# Designing a nanobody against a DUF3037 domain-containing protein

The target, a DUF3037 domain-containing protein from Bacteroidota: MQEKNLYEYAIIRLLPNVEREEFLNVGLILFCKHKKFIKVAFEVDENRLKAFATIDVDFIKRNLLAFQQIANADKDAGLVATFDLPSRFRWLTAMRSSMIQTSRPHPGMCADLEKTFDRIYAQLVSQMEE

The starting binder, a 121-residue nanobody: EVQLVESGGGLVQPGGSLRLSCAASGRTDSVYLSGWFRQAPGKGRELVASIASGGDFTYYPDSVEGRFTISRDNAKRMVYLQMNSLRAEDTAVYYCAAQAGHPFVDSTIYWGQGTQVTVSS

This is the structural model for those sequences.
């Protein structure tokens, strides 16, 4: 029997104007408690963002970097970065009323967390070839 | 610009209960997250409960889940920690914390002075 890992992922979303409830998928966070795994990646395409809304791209980049730093427990990323790994994941995926939010966490099972991250990222975050 | 004052700590026997209170004053309108942390001798500070300002999100680590409950009273600007079924390993200084500003950038953490909880026979 192949070993399987229970993971949860959430899509990172940009809402330039929260009241309009319009968003772009801009990244992914994936977490596995048992393997002590957490990974965040995001894609900031300035042309896509400017076509979507009037926004400060540098501010967006700083927010996404801070999100990633918190997930990774970087020492300079503030209080939430000092939480244990499950707590960082739960806090990051529970945020509402912010320009950067996530989808609900979605559970899954996999043998290889890195490959699963790359597959989901390509499917849900990367722009598709047309 | 946010002041936090804890109360309710003390000595309690194993299996007992305590309720900690945290009174907030000052510019509390930008607080988006409140929590309780503890620091036992020789250990780092760890989260024991957190609650969002709207009350729609709470979180507990495994070590206290089912025994501790965080709650808030927005009208009184109070955050509470109900601690039940206390154990010796719960002995620590407990700190109230409030995070204000924007969640990822330009946020500030305010801390209380701490209140001692001792669980001993």
């Amino acid at each position: 029997m192949q070993e399987k890992n229970l993971y949860e992922y959430a899509i990172i979303r940009l809402l330039p104007n929260v009241e309009r409830e319009e968003f772009l998928n801009v990244g992914l966070i994936l977490f596995c408690k048992h393997k002590k795994f957490i990974k965040v990646a995001f894609e900031v395409d300035e042309n896509r963002l400017k076509a979507f809304a009037t926004i400060d791209v540098d501010f967006i980049k700083r927010n996404l970097l801070a999100f990633q730093q918190i997930a990774n427990a970087d020492k300079d990323a503030g209080l939430v970065a000092t939480f244990d790994l499950p707590s960082r994941f739960r806090w990051l995926t529970a945020m509402r009323s912010s320009m950067i939010q996530t989808s609900r966490p979605h559970p899954g099972m996999c043998a290889d967390l890195e490959k699963t991250f790359d597959r989901i990222y390509a499917q849900l975050v990367s722009q598709m070839e047309e | 610009e946010v002041q936090l004052v804890e109360s309710g700590g003390g000595l309690v026997q194993p299996g007992g209960s305590l309720r900690l209170s945290c009174a907030a004053s000052g510019r509390t309108d930008s607080v988006y997250l409140s929590g309780w942390f503890r620091q036992a001798p020789g250990k780092g500070r760890e989260l024991v409960a957190s609650i969002a300002s709207g009350g729609d999100f709470t979180y507990y680590p495994d070590s206290v889940e089912g025994r501790f409950t965080i709650s808030r009273d927005n009208a009184k600007r109070m955050v509470y920690l109900q601690m039940n079924s206390l154990r010796a390993e719960d002995t620590a200084v407990y700190y109230c914390a409030a995070q204000a500003g924007h969640p990822f950038v330009d946020s500030t953490i305010y801390w209380g002075q701490g209140t001692q909880v001792t669980v001993s026979s």

Residues are numbered sequentially along each chain, not by an antibody scheme. The site was largely helical and hydrophobic, including the target's Phe67, Leu79, Phe83, Trp91, Leu92 and Met95. The nanobody met it with all three CDR loops and with framework residues Phe37, Leu47, Asp62 and Trp111. Every structure and outcome here was computed, and none was measured.

## 1. Q99R

Q99R came out behind the starting design in the prediction. The binder's Gln99, in CDR3, had only grazed the target's Leu79, Val80 and Trp91, yet with arginine the complex could not be placed reliably. A long, positive side chain probably fitted poorly beside this nonpolar patch.

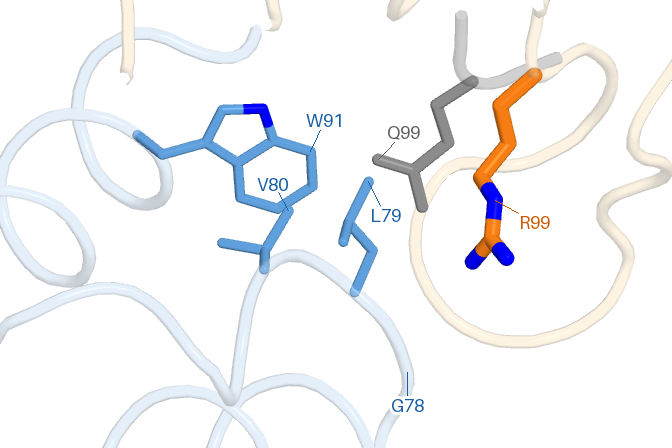
Q99R near the target's Gly78, Leu79, Val80 and Trp91, with the old side chain gray, the new one orange and target residues blue. The close-ups each come from a single predicted structure, whose polar contacts are dashed; the description keeps to bonds found in a majority of the models.

## 2. Y59I

With Y59I, the modelled interface improved, and this mutant became the running best. Tyr59 in CDR2 had rested against the target's Ser87 and Arg90; isoleucine kept both and added Trp91. Elsewhere, the binder's Phe57 replaced its Pro103 against target Met95, while its Gln99 and Ile109 gained target Leu79 and Gly78, respectively. The compact, branched side chain may have let the surfaces settle closer together.

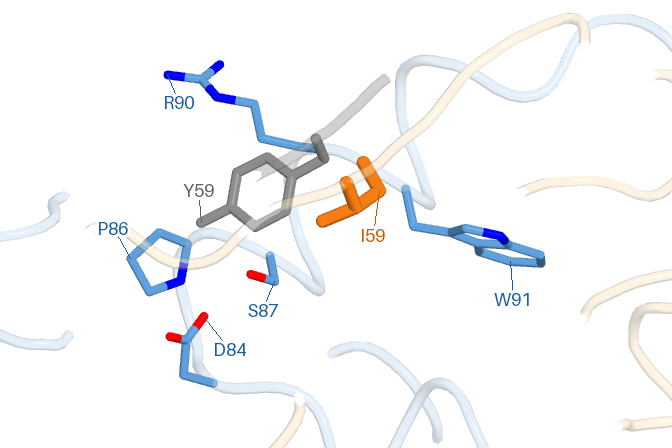
Y59I among the target's Asp84, Pro86, Ser87, Arg90 and Trp91.

## 3. L33K and S50N

The pair L33K and S50N was predicted to be very harmful. The binder's Leu33 had lightly brushed the target's Leu79, Val80, Phe83 and Trp91, and its Ser50 had sat against Phe83. The mutant gave no dependable binding geometry. Burying a charge or a larger polar group here would plausibly be costly, though the two effects could not be separated.

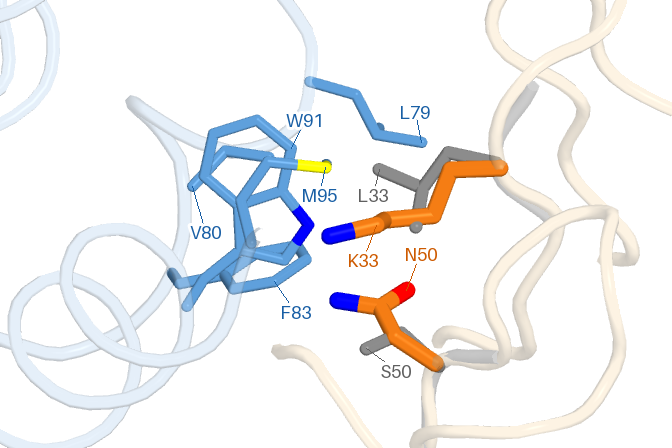
L33K and S50N, laid onto the earlier design's pose, with the target's Leu79, Val80, Phe83, Trp91 and Met95.

## 4. Y32L, S50N and V105G

Together, Y32L, S50N and V105G fell far behind in the prediction, again without a trustworthy pose. The binder's Tyr32 had skimmed target Trp91, Ser50 had met Phe83, and Val105 had lain against the target's Phe59, Arg62 and Asn63. Glycine removed that last side chain entirely. Sharing S50N with the previous mutant made asparagine a suspect, but did not isolate it.

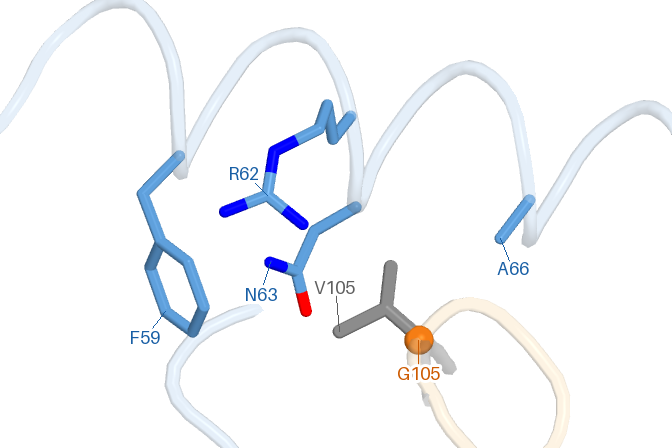
V105G, laid onto the earlier design's pose, beside the target's Phe59, Arg62, Asn63 and Ala66.

## 5. P103Y and I109K

The mutant carrying P103Y and I109K was inferior by the score. Binder Pro103 had scarcely reached target Trp91, whereas tyrosine leaned on target Ser98. At binder position 109, lysine kept the target's Leu79 but gave up Gly78, and binder Phe57 left target Met95. Either a less rigid CDR3 or a charge at a hydrophobic contact could have been responsible.

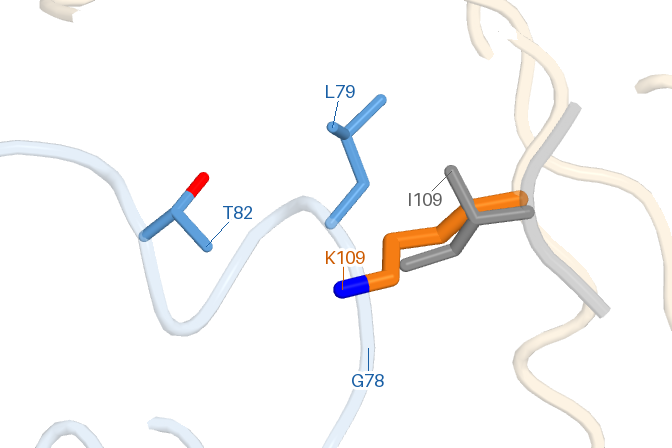
I109K beside the target's Gly78, Leu79 and Thr82.

## 6. V105P

V105P made the modelled interface deteriorate. The binder's valine had packed against the target's Phe59, Arg62 and Asn63, while proline only grazed Arg62, Asn63 and Ala66. Target Met95 gained the binder's Pro103 and Phe104 but lost its Phe57. Proline, whose ring folds back onto the backbone, probably could not fill the space valine had occupied.

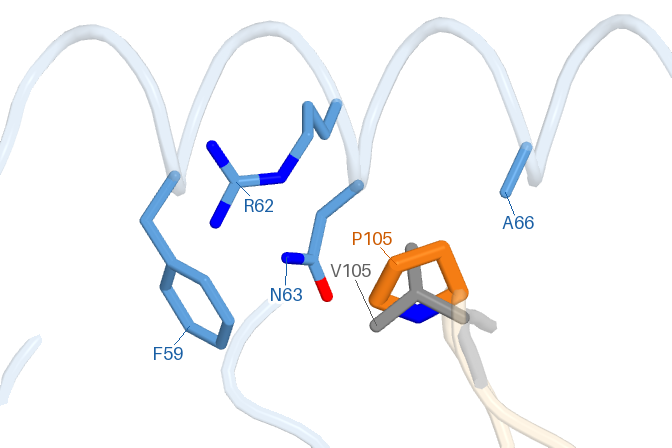
V105P facing the target's Phe59, Arg62, Asn63 and Ala66.

## 7. Y32Q and Q99E

Combining Y32Q with Q99E was predicted to be harmful. Binder Tyr32 had lightly touched target Trp91, and Gln99 had packed against target Leu79 and hydrogen-bonded to its backbone. Neither replacement held a steady contact. CDR3 also shifted: Pro103 and Phe104 reached target Arg96, and Phe104 traded packing on target Asn63 for a backbone hydrogen bond. Either mutation might have unsettled the loop.

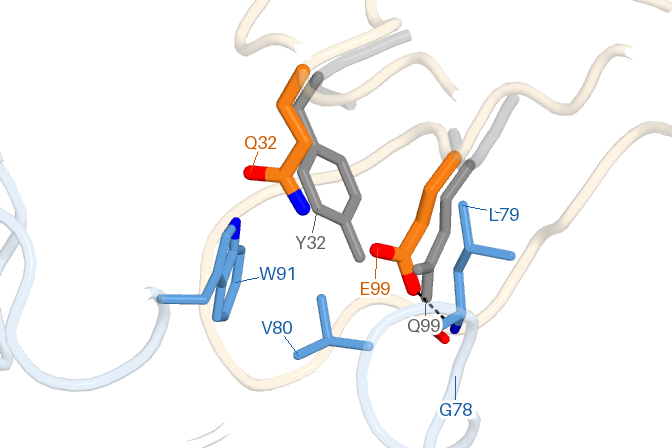
Q99E and Y32Q with the target's Gly78, Leu79, Val80 and Trp91.

## 8. G54N and Q99E

G54N with Q99E came out ahead in the prediction, and both mutations entered the running best. Binder position 54 made no lasting target contact before or after. This time Glu99 preserved glutamine's packing and hydrogen bond to the backbone of target Leu79, and binder Pro103 regained target Met95. Glutamate was thus acceptable here, suggesting that Y32Q had caused the previous setback, although the contacts did not reveal which mutation brought this gain.

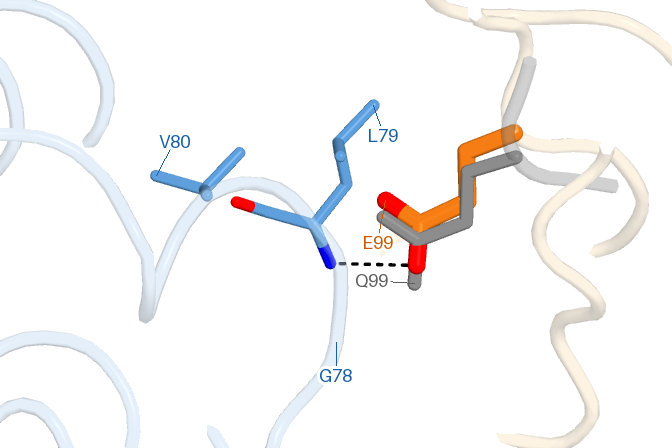
Q99E next to the target's Gly78, Leu79 and Val80.

## 9. F57L, E99F and F104W

The triple mutant F57L, E99F and F104W was far inferior by the score. Binder Phe57 had covered the target's Trp91, Ala94 and Met95; leucine retained only Ala94. Binder Phe99 still met target Leu79, but without the hydrogen bond. At binder position 104, tryptophan gained the target's Met95 and Ile100 while losing Ala66, Ile70 and Ser98. The binder's Ser50, Ala97 and Ile109 also lost contacts, although Tyr32 and Leu33 gained some. Bulkier rings may have displaced the interface, but no single mutation could be blamed.

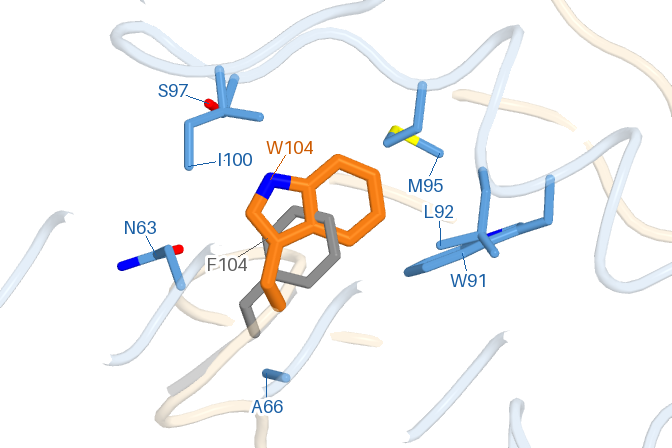
F104W among the target's Asn63, Ala66, Trp91, Leu92, Met95, Ser97 and Ile100.

## 10. D29S, S53G and D106P

The set D29S, S53G and D106P was predicted to be helpful and was carried forward as the running best. None of these binder positions touched the target steadily, before or after, and binder Val105 actually lost target Asn63. The contacts therefore did not explain the gain. Altered loop shape or the removal of two negative charges might have contributed.

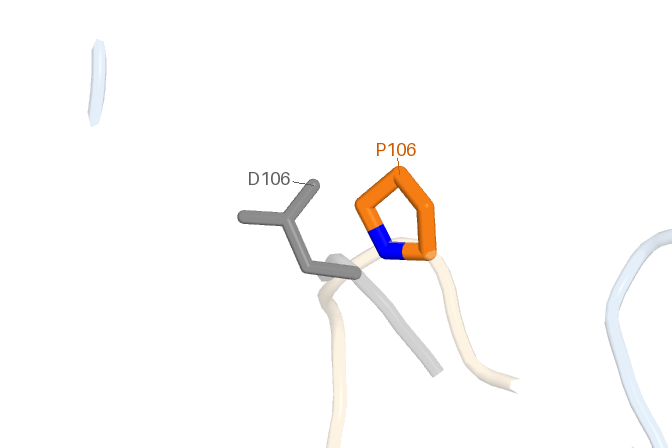
D106P, with no target residue close enough to be drawn.

## 11. L33I

L33I was predicted to be harmless but no improvement, so leucine stayed. The binder's Leu33 had rested on target Leu79, whereas isoleucine turned to Phe83 and Trp91. An equally sized hydrophobic side chain apparently exchanged one part of the patch for another at little cost.

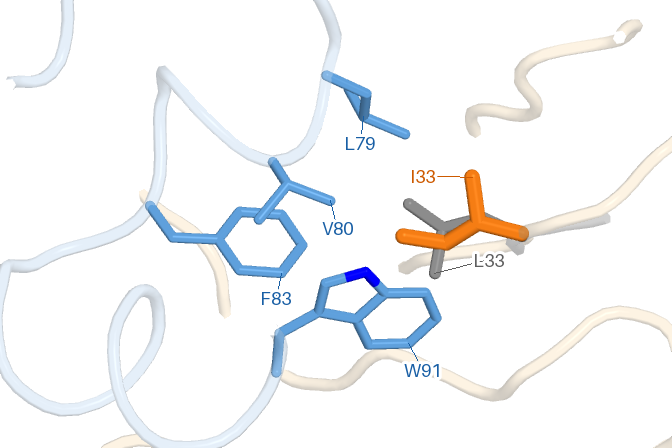
L33I beside the target's Leu79, Val80, Phe83 and Trp91.

## 12. S50R

With S50R, the modelled interface deteriorated sharply. The binder's small Ser50 had nestled against target Phe83, and arginine left no convincing pose. This single mutation showed that the position mattered. Together with the asparagine mutants, it suggested little room for a larger polar group against that ring.

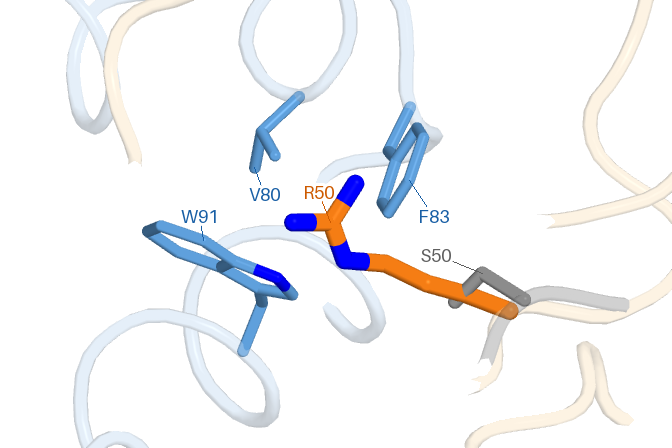
S50R, laid onto the earlier design's pose, with the target's Val80, Phe83 and Trp91.

## 13. F104M and I109M

F104M together with I109M came out behind in the prediction. Binder Phe104 had filled a pocket lined by the target's Asn63, Ala66, Phe67, Ile70, Trp91, Leu92, Ser98 and Ile100. Methionine reached only Asn63, Phe67 and Trp91. Binder Met109 kept target Leu79 but lost Gly78. Both replacements were hydrophobic, so shape was the likelier problem.

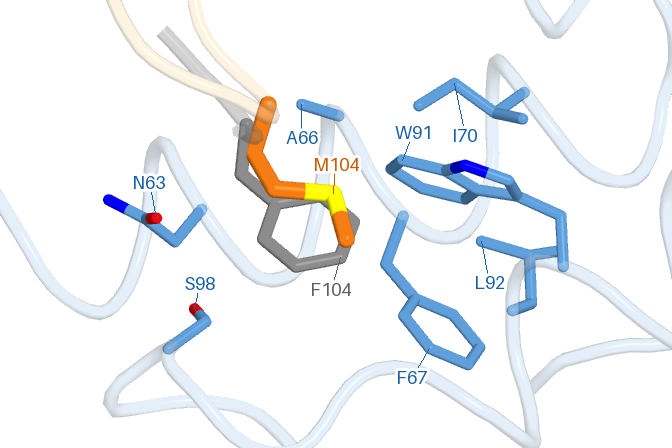
F104M amid the target's Asn63, Ala66, Phe67, Ile70, Trp91, Leu92 and Ser98.

## 14. I59Y and F104G

The mutations I59Y and F104G proved far inferior by the score. The binder's restored Tyr59 met the target's Phe83 and Asp84 instead of Ser87, Arg90 and Trp91. Binder Gly104 left the pocket nearly empty, just skimming the target's Asn63, Ala66, Phe67 and Ile70. Despite gains by binder Leu33 and Val105, its Phe57 and Ala97 lost contacts, and its Asp62 lost a salt bridge to target Lys33. Both mutations plausibly contributed.

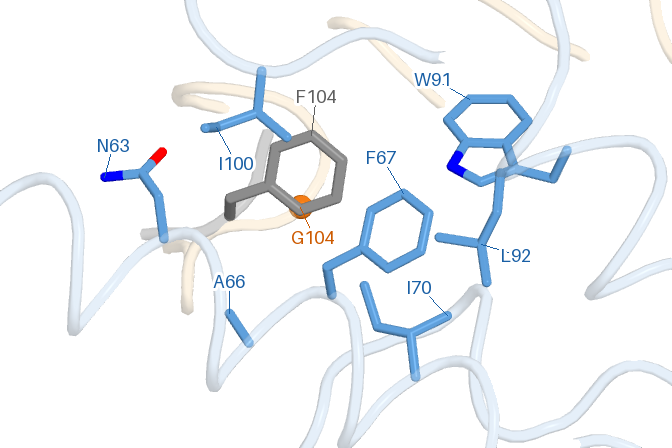
F104G with the target's Asn63, Ala66, Phe67, Ile70, Trp91, Leu92 and Ile100.

## 15. A97L

A97L was predicted to be strongly harmful. Alanine and leucine at this binder position both packed against target Leu79, and binder Leu33 even gained target Trp91. The contacts offered no explanation, though crowding at the base of CDR3 was a possibility.

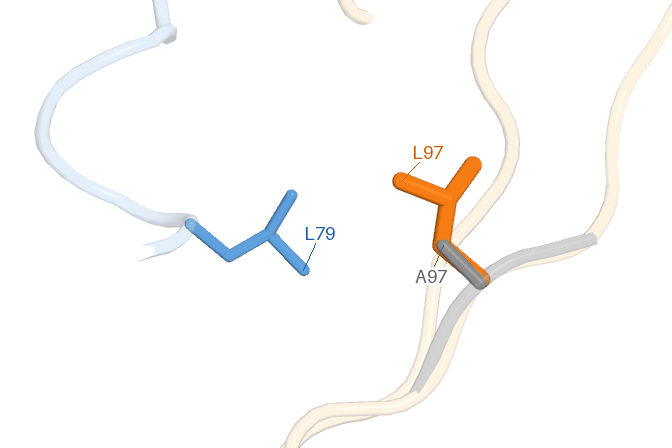
A97L against the target's Leu79.

## 16. F57M and I109G

Under F57M and I109G, the modelled interface deteriorated badly. Binder Met57 held target Ala94 but lost Trp91 and Met95, just as leucine had. Binder Gly109 surrendered the target's Gly78 and Leu79. The binder's Tyr32, Pro103 and Phe104 also lost target Trp91, Met95 and Ala66, respectively. Thinning the packing in two places probably loosened the wider interface.

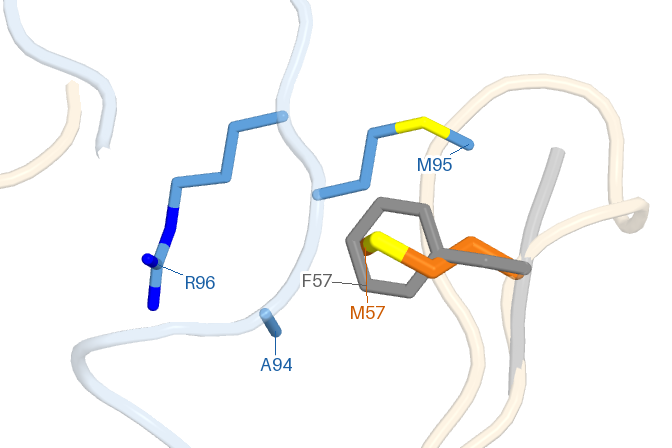
F57M near the target's Ala94, Met95 and Arg96, with the old binder laid onto the new pose.

## 17. I59M

I59M came out far behind in the prediction. Methionine kept isoleucine's contacts with the target's Ser87, Arg90 and Trp91 and added Phe83. However, the binder's Phe57 and Pro103 both lost target Met95, and its Phe104 lost target Ser98. Like tyrosine, the longer side chain may have held the binder in a less favorable position, so an extra local contact did not mean a better fit.

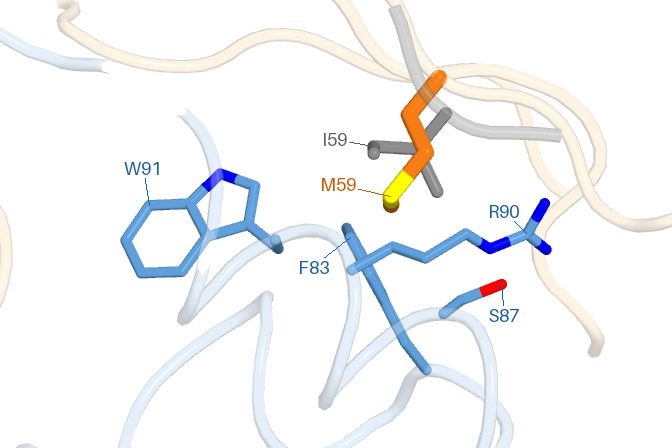
I59M among the target's Phe83, Ser87, Arg90 and Trp91.

## The overall best and what the target favored

The best design was mutant 10, carrying D29S, S53G, G54N, Y59I, Q99E and D106P. It was far superior to the start by the score, with a confidently predicted interface.

Its sequence: EVQLVESGGGLVQPGGSLRLSCAASGRTSSVYLSGWFRQAPGKGRELVASIAGNGDFTIYPDSVEGRFTISRDNAKRMVYLQMNSLRAEDTAVYYCAAEAGHPFVPSTIYWGQGTQVTVSS

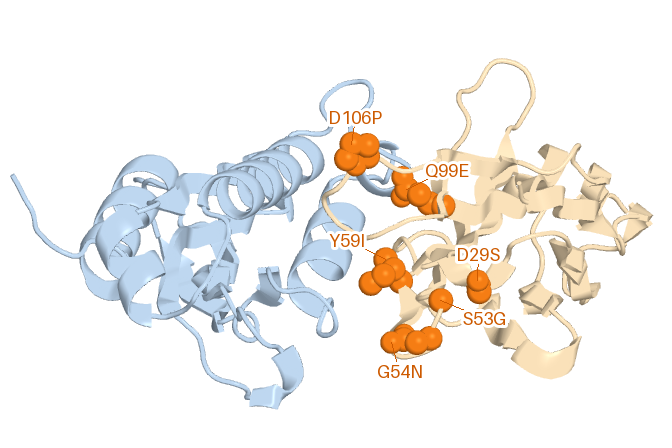
The whole final complex, with the target pale blue, the binder pale orange and side chains that differ from the start as orange spheres.

The predictions favored closely fitted hydrophobic packing. The clearest preference was compact, branched isoleucine at binder position 59, against the target's Ser87, Arg90 and Trp91. The binder's Phe104 filled the pocket around target Phe67 and Leu92, its Phe57 spanned target Trp91 to Met95, and its Ile109 covered target Gly78 and Leu79. Every mutant replacing one of those three fared worse, though each also carried other mutations.

Around the target's Leu79 and Phe83, the predictions favored small residues at binder positions 50 and 97, leucine or isoleucine at 33, and glutamate or glutamine at 99, hydrogen-bonded to the Leu79 backbone. Valine at binder position 105 suited target Phe59, and binder Tyr32 seemed worth keeping beside target Trp91. The framework's Phe37, Leu47 and Trp111 completed the packing and its Asp62 paired with target Lys33, but these were never varied.

The changes to avoid, by these predictions, were positive charges beside the hydrophobic patch, extra bulk at binder positions 50 and 97, longer side chains at 59, proline at 105, and stripping a packed side chain down to glycine.